Designing a minibinder against a bacterial VapC family toxin

The target is a bacterial VapC family toxin from a type II toxin-antitoxin system.

Target sequence: MKQKVYIETSVVSYLSGRLSRDIVIVGRQEITRGIWPLLIERFDCYISALVREEVERGDPDAAGSRLAALAGMTALAISDEARDLAKAMIRNRLMPPRFAEDALHIAIAAVNGMDYVLTWNFRHINNVQIKVKIESFLESYGYEPPLVCSPEELFGEWP

Starting binder sequence: MSIREELIRLFRSMSKEEKESFLARSEASIARQRKAVAEHGSEGLKYLLAFMEEMYAKYKEMYQ

The two are predicted to dock like this:
């Protein structure tokens, strides 16, 4: 049985579009594009209505190709349960309010039993203590917490 | 066309000033990445650093 991966918007953004003139971002684009076929082959990949919405509102020159790459993936709904969980995460100061959409991504993944959240957006949860608090919080609400990881972490661990 | 070939083409298209700015920013980014790898280097961070260093060396060679 394949593990379930929730693909967050930043990963989709690096999948297609113009190559950056920033060497760090180019490296992320390279990693993302390189692992994509292996990711699709080895995992059950999911997006959400939130991911689709964020892609649609992003760079108009790239939105079409990004949405096309997501064709055929199950898009998880933004349920009231997920919204309430994300609000609880903000209320309990697991993330600052300015990261409410990132909290919602994690909440959607947790509610729907995802094994991983694949994202380049680790700035606000990059601290080990913060990750432990989020995991403990989700467990206290009865959810199996997904593992939040970057494509570079996955690429380095696969053949 | 490979992503590396596209990157080389992009660098060639830059003005002299753009190339100089890009190389300076890239060098600073690599220095920060080396520090991150030295402190808590995951295999993923090491891979990213290796990629950055590979491309930077190519850009420097082309700029000379």
């Amino acid at each position: 049985m394949k593990q379930k991966v929730y693909i967050e918007t930043s990963v989709v953004s690096y999948l297609s579009g113009r190559l950056s003139r920033d060497i760090v971002i180019v490296g992320r684009q390279e990693i993302t594009r390189g692992i994509w076929p292996l990711l699709i082959e080895r995992f059950d990949c999911y997006i959400s209505a939130l991911v689709r919405e964020e892609v649609e509102r992003g760079d108009p020159d790239a939105a079409g190709s990004r949405l096309a790459a997501l064709a055929g993936m199950t898009a998880l709904a933004i349920s009231d349960e997920a919204r309430d969980l994300a609000k609880a995460m903000i209320r309990n100061r697991l993330m600052p309010p300015r990261f409410a959409e990132d909290a919602l991504h994690i909440a959607i993944a947790a509610v729907n039993g995802m094994d991983y959240v694949l994202t380049w957006n680790f700035r606000h949860i990059n601290n080990v203590q913060i990750k432990v608090k989020i995991e403990s919080f989700l467990e206290s609400y009865g959810y199996e917490p997904p593992l939040v990881c970057s494509p570079e972490e996955l690429f380095g661990e696969w053949p | 066309m490979s992503i590396r070939e596209e990157l080389i083409r992009l660098f060639r298209s830059m003005s002299k000033e753009e190339k100089e700015s890009f190389l300076a920013r890239s060098e600073a980014s690599i220095a920060r990445q080396r520090k991150a790898v030295a402190e808590h280097g995951s295999e993923g961070l090491k891979y990213l650093l290796a990629f950055m260093e590979e491309m930077y060396a190519k850009y420097k060679e082309m700029y000379q």

All structures and effects on binding described here are computed predictions, not measurements.

The first variant carries L7F. In the starting design, L7 lies in the binder's first helix and rests against the target's L19 and V26. The mutation is predicted to improve binding. F7 keeps both contacts and also reaches the target's I23, so the larger aromatic ring probably covers this hydrophobic patch more fully than leucine does. This variant becomes the parent, the design on which further mutations are made.

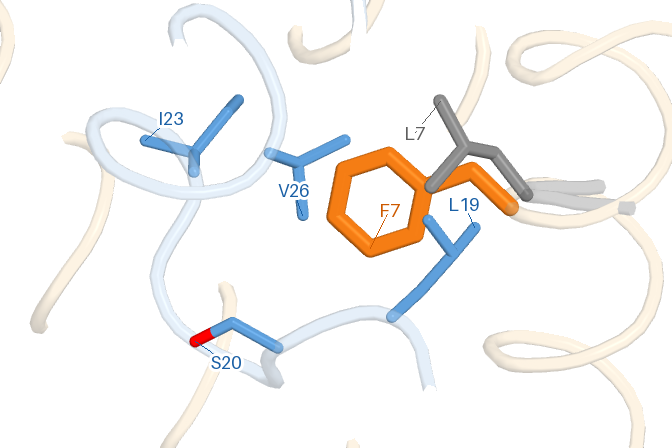
L7F near the target's L19, S20, I23 and V26, with the old side chain in gray, the new one in orange and target residues in blue. Here and below, any dashes link polar atoms that lie close in one sampled model; the text goes by what most predictions agree on, which may be fewer bonds.

R4K+E18K+Y47F alters all three helices of the binder. In the parent, R4 forms a salt bridge with the target's E30 and E18 forms one with the target's R21, while Y47 hydrogen-bonds to E30 and leans on I31. Together the mutations are predicted to impair binding severely, and the binder can no longer be placed reliably on the target. Putting a positive charge opposite R21 and removing the hydroxyl that bonds to E30 are both plausible causes, but this variant cannot separate them from each other or from R4K. The parent is kept.

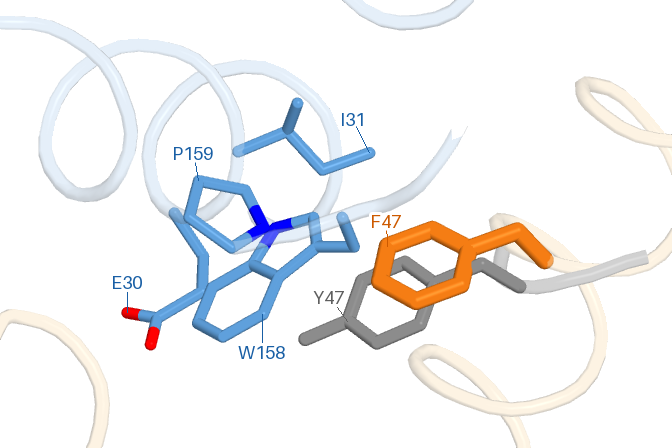
Y47F with the target's E30, I31, W158 and P159.

Y47H replaces the same third-helix tyrosine, the partner of the target's E30 and I31, with a smaller polar ring. Predicted binding stays about the same. H47 still touches I31, and in place of the bond to E30 it lies against the target's W158 and hydrogen-bonds to it. One polar contact seems to compensate for the other, and the mutation is not adopted.

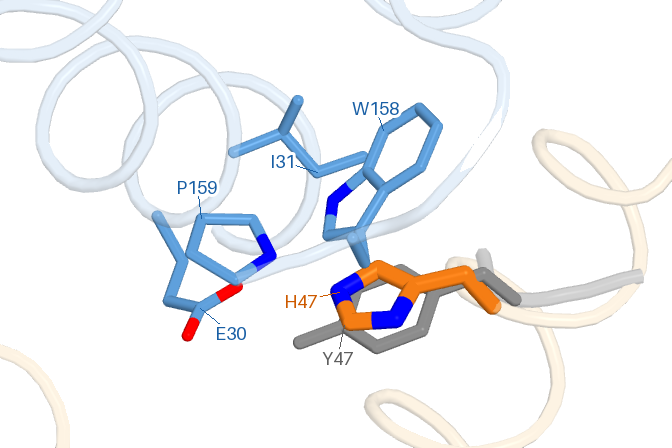
Y47H with the target's E30, I31, W158 and P159.

E43R reverses a charge in the binder's third helix, where E43 only grazes the target's W158. No appreciable change in binding is predicted. R43 does lie against the target's G156 and E157 and forms a salt bridge with the latter. An ion pair at the rim of an interface competes with water, which may explain why this one brings no gain. E43 stays in the parent.

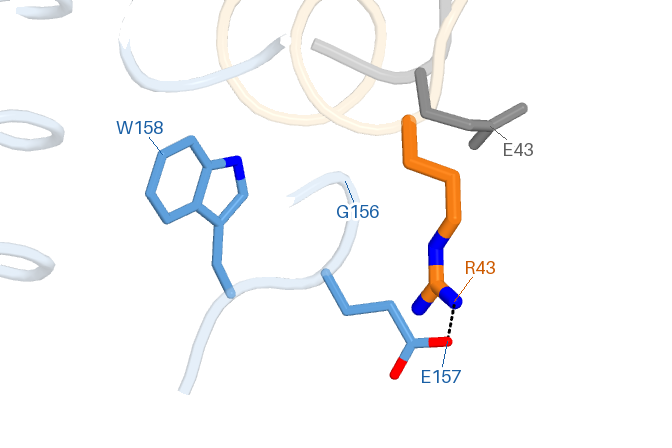
E43R beside the target's G156, E157 and W158.

In the binder's second helix, R25 hydrogen-bonds to the backbone of the target's R21. Its replacement in R25E is predicted to impair binding. E25 makes no lasting contact with the target, and the bond between the binder's Y47 and the target's E30 is lost as well. Glutamate is shorter than arginine and cannot donate a hydrogen bond to a backbone carbonyl, which probably matters more here than having a charge opposite to that of R21. The parent keeps R25.

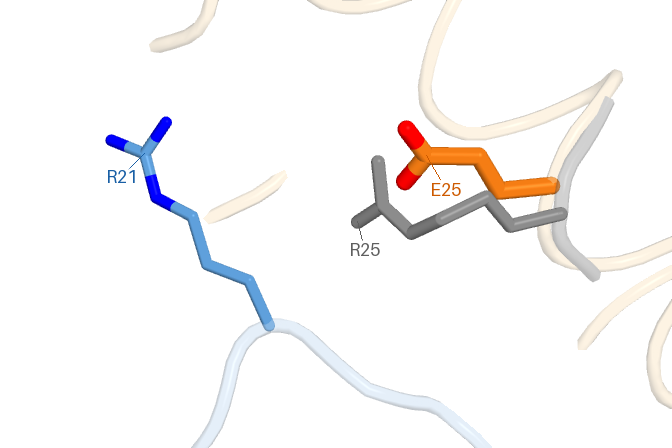
R25E and the target's R21.

L48K puts a charged side chain in the third helix, where the binder's L48 sits against the target's G27. The prediction is that this impairs binding. K48 touches G27 and I31 and forms a salt bridge with the target's E152, but it also comes close to the positive charge of the target's R28. That repulsion, with the cost of partly burying a charge, may outweigh the new ion pair. The variant is set aside.

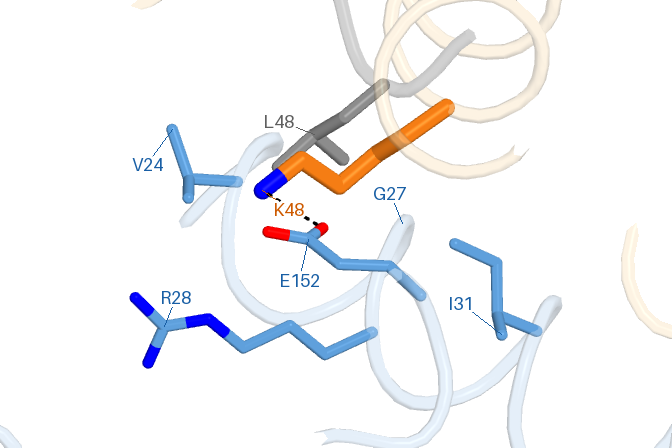
L48K among the target's V24, G27, R28, I31 and E152.

E18V changes the second-helix glutamate that pairs with the target's R21. This substitution is predicted to impair binding. V18, short and uncharged, hardly reaches R21, so the lost salt bridge is the likely cause. The result also suggests that E18K contributes to the earlier triple variant's outcome. E18 is retained.

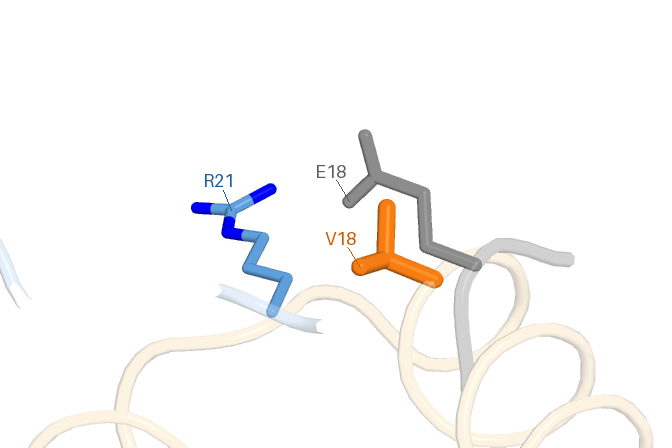
E18V and the target's R21.

L45I exchanges one aliphatic side chain for its isomer at a third-helix position that just brushes the target's E152. Binding is predicted to be essentially unchanged. I45 has the same marginal contact, so the branching of this side chain appears to matter little. The parent is unaltered.

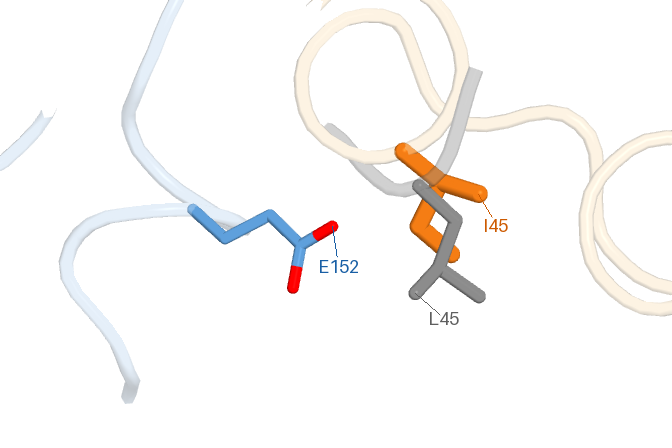
L45I near the target's E152.

R4K, now on its own, replaces the first-helix arginine that forms a salt bridge with the target's E30. The mutation is predicted to leave binding about where it was, even though K4 has no persistent contact with the target. This salt bridge therefore seems dispensable, unlike the one made by the binder's E18, and R4K alone does not account for the earlier triple variant. With nothing gained, R4 stays.

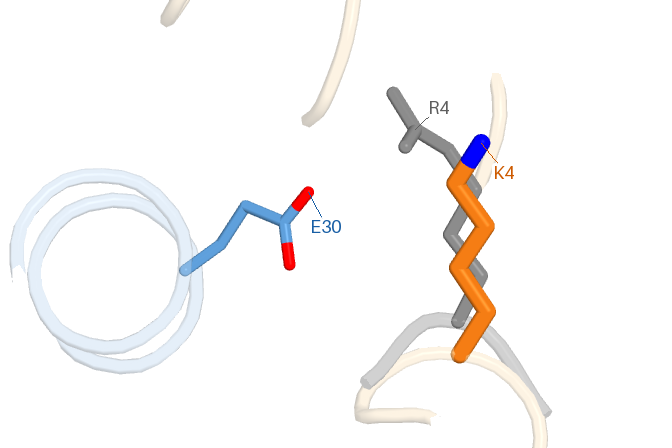
R4K and the target's E30.

I3V+E43P+L48Q combines a mutation in the first helix with two in the third. The parent's I3 touches the target's L19, Q29, E30 and R33, its E43 grazes W158, and its L48 lies against G27. The combination is predicted to improve binding. The smaller V3 retains only L19 and E30, and P43 settles against the target's G156. Q48 touches G27 and I31 and hydrogen-bonds to the backbone of the target's V24. A neutral amide can make this bond without bringing a positive charge near R28, as lysine does, and proline may suit the beginning of the helix. Neither explanation is tested in isolation, so the gain belongs to the set. All three mutations enter the parent.

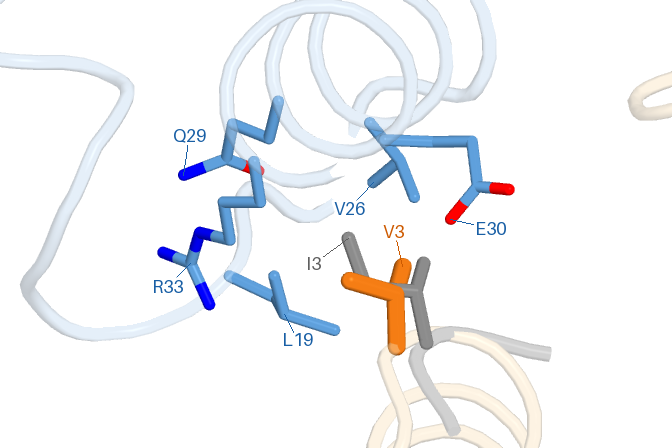
I3V with the target's L19, V26, Q29, E30 and R33.

S26V enlarges a small second-helix residue that lies against the target's I23. A large impairment of binding is predicted, and the modelled complex has no dependable arrangement. Although valine might seem a natural partner for isoleucine, there may be no room for its branched side chain, and it is also a modest helix former. Without reliable contacts, these explanations remain tentative. The binder keeps S26.

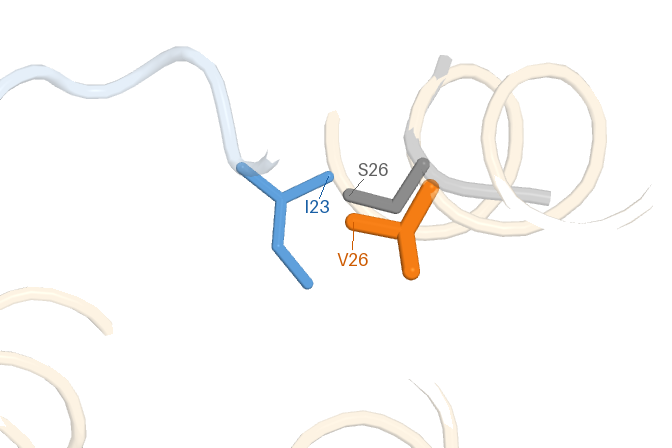
S26V and the target's I23.

About a turn farther along that helix, S29D replaces a serine in glancing contact with the target's I23 and V24. The predicted effect on binding is negligible. D29 rests against V24 but sits near the like charge of the target's D22, so a little extra contact and a little repulsion may cancel. The mutation is not carried forward.

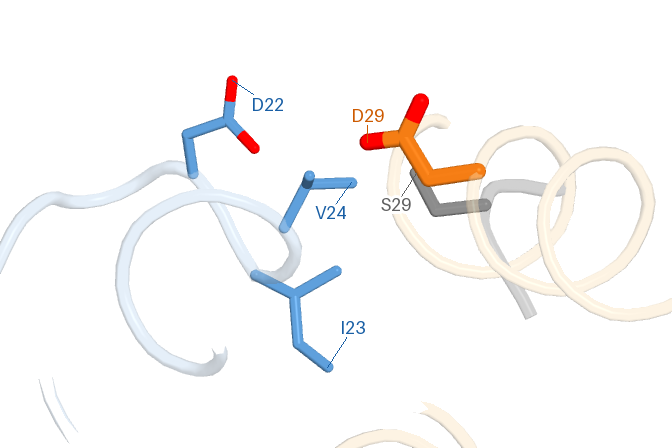
S29D near the target's D22, I23 and V24.

Y59F removes a hydroxyl from a residue late in the binder's third helix that has no sustained contact with the target. The mutation is predicted to improve binding. F59 does not engage the target either, so the contacts do not explain the gain, although an effect on the packing of the binder's own helices is possible. The variant becomes the new parent.

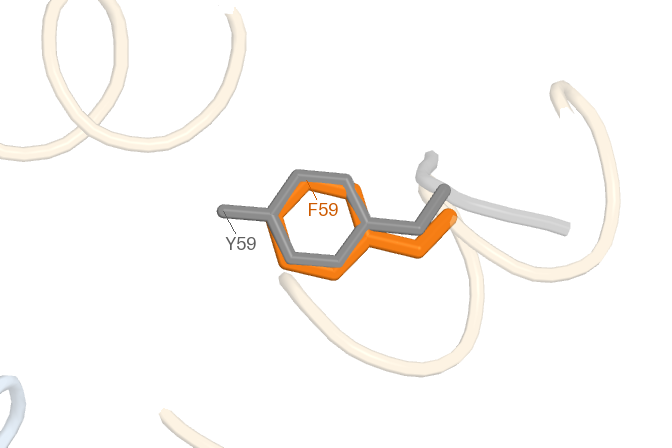
Y59F, with no target residue close enough to be drawn.

Y47H returns in this updated parent, where Y47 hydrogen-bonds to the target's E30 and lies against both E30 and I31. The prediction shows little difference in binding. H47 touches and hydrogen-bonds to both E30 and W158 of the target but gives up I31, while the binder's P43 gains a contact with the target's E157. Histidine again appears to be an equivalent solution, and tyrosine is kept.

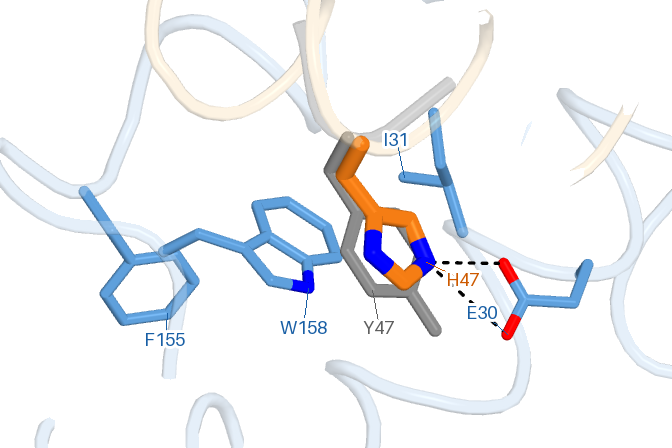
Y47H with the target's E30, I31, F155 and W158.

In V3A+L10F+Q48K, the first two mutations fall in the first helix, where V3 touches the target's L19 and E30 and L10 touches L19 and R21. The third replaces the glutamine that bonds to the backbone of the target's V24 and lies against G27 and I31. This variant is predicted to impair binding greatly. A3 now contacts only R33, F10 keeps only L19, and K48 merely skims V24. The binder's Y47 also stops resting against E30. Contacts are thus lost along both helices, which suggests a shifted fit. Lysine at position 48 is unfavorable in the earlier single variant too, but the blame here cannot be divided. None of the mutations is kept.

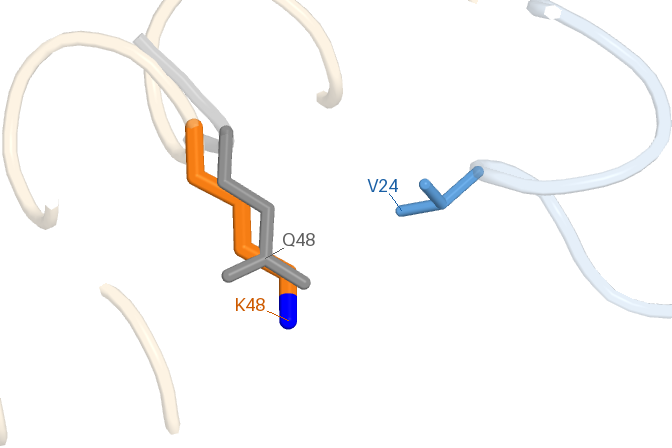
Q48K and the target's V24, with the old binder laid onto the new pose.

I30V trims a second-helix isoleucine that makes no regular contact with the target. Predicted binding is much the same as the parent's. V30 also stays clear of the target, and although the binder's L10 loses its contact with the target's R21, that change seems to cost little. I30 remains.

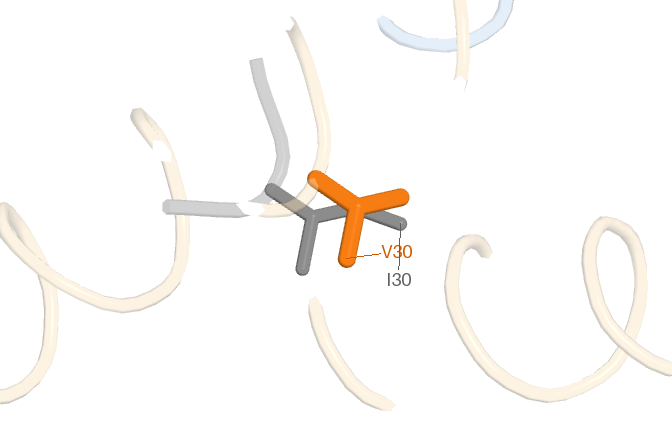
I30V, with no target residue near enough to be shown.

E6W puts the largest aromatic side chain in the first helix, where E6 rests against the target's L19. Binding is predicted to be strongly impaired. W6 touches the target's L19 and S20, but the binder's F7 and L10 both lose L19, and its M14 loses R21. The bulky ring probably wedges the helix away from the target's loop, displacing neighbors that fit well. The parent keeps E6.

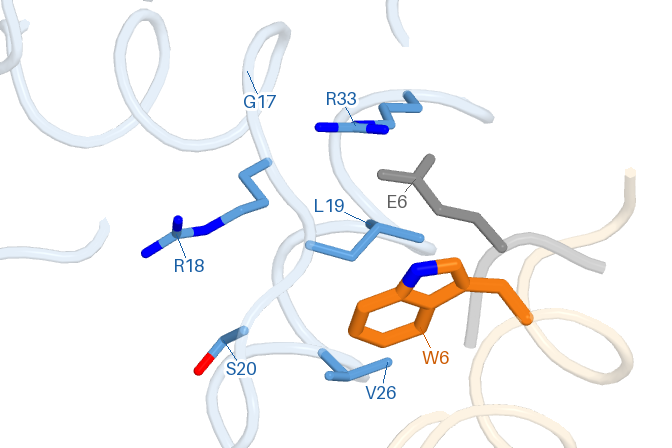
E6W with the target's G17, R18, L19, S20, V26 and R33.

L45H+Y47H+E61A changes three residues of the third helix. L45 only brushes the target's E152, Y47 bonds to E30 and lies against E30 and I31, and E61 has no stable contact with the target. The set is predicted to have no clear effect on binding. H45 lies more closely against E152, H47 preserves the tyrosine's contacts and adds a hydrogen bond and packing with W158, and A61 stays away from the target. Meanwhile, the binder's M52 loses its contact with the target's V24. Gains and losses may balance, and the parent stands.

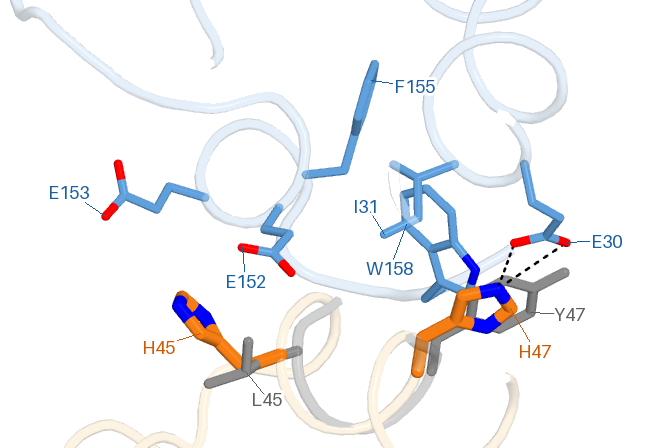
Y47H and L45H with the target's E30, I31, E152, E153, F155 and W158.

The best design overall is therefore I3V+L7F+E43P+L48Q+Y59F. It is predicted to bind far better than the starting design, and its interface is modelled with confidence.

Final binder sequence: MSVREEFIRLFRSMSKEEKESFLARSEASIARQRKAVAEHGSPGLKYQLAFMEEMYAKFKEMYQ

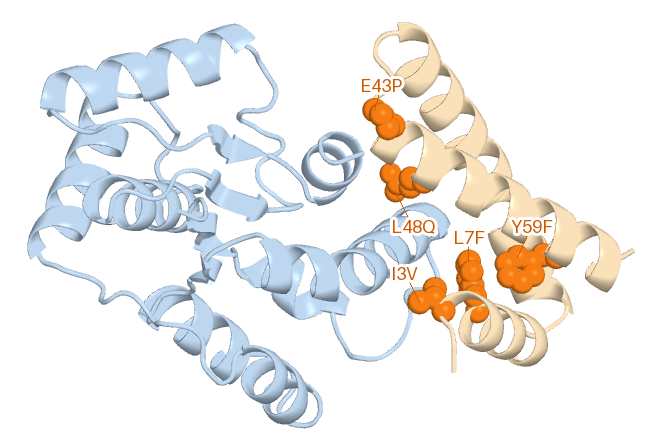
The whole final complex, with the target in pale blue, the binder in pale orange and the side chains that differ from the start as orange spheres.

The predictions favor a binder that closely covers the target's loop around L19 and R21 and the adjoining helix from I23 to I31. The hydrophobic patch of L19, I23 and V26 is better served by phenylalanine than leucine at binder position 7, with V3, E6, L10, F51 and M52 completing the cover. The target's R21, flanked by the binder's M14 and F22, favors an acidic partner at position 18 and a hydrogen-bond donor for its backbone, such as arginine, at position 25. Position 47 accepts either tyrosine or histidine, rings able to hydrogen-bond to the target's E30 or W158. Neutral glutamine fits position 48, although its benefit is seen only together with V3 and P43, and phenylalanine is favored at position 59 without touching the target.

The predictions argue against tryptophan at binder position 6, valine in place of the small S26, lysine at position 48 near the target's R28, and loss of the polar contacts to R21. Salt bridges from positions 4 and 43 seem to add little, and a new contact is expected to help only if it leaves the surrounding fit intact.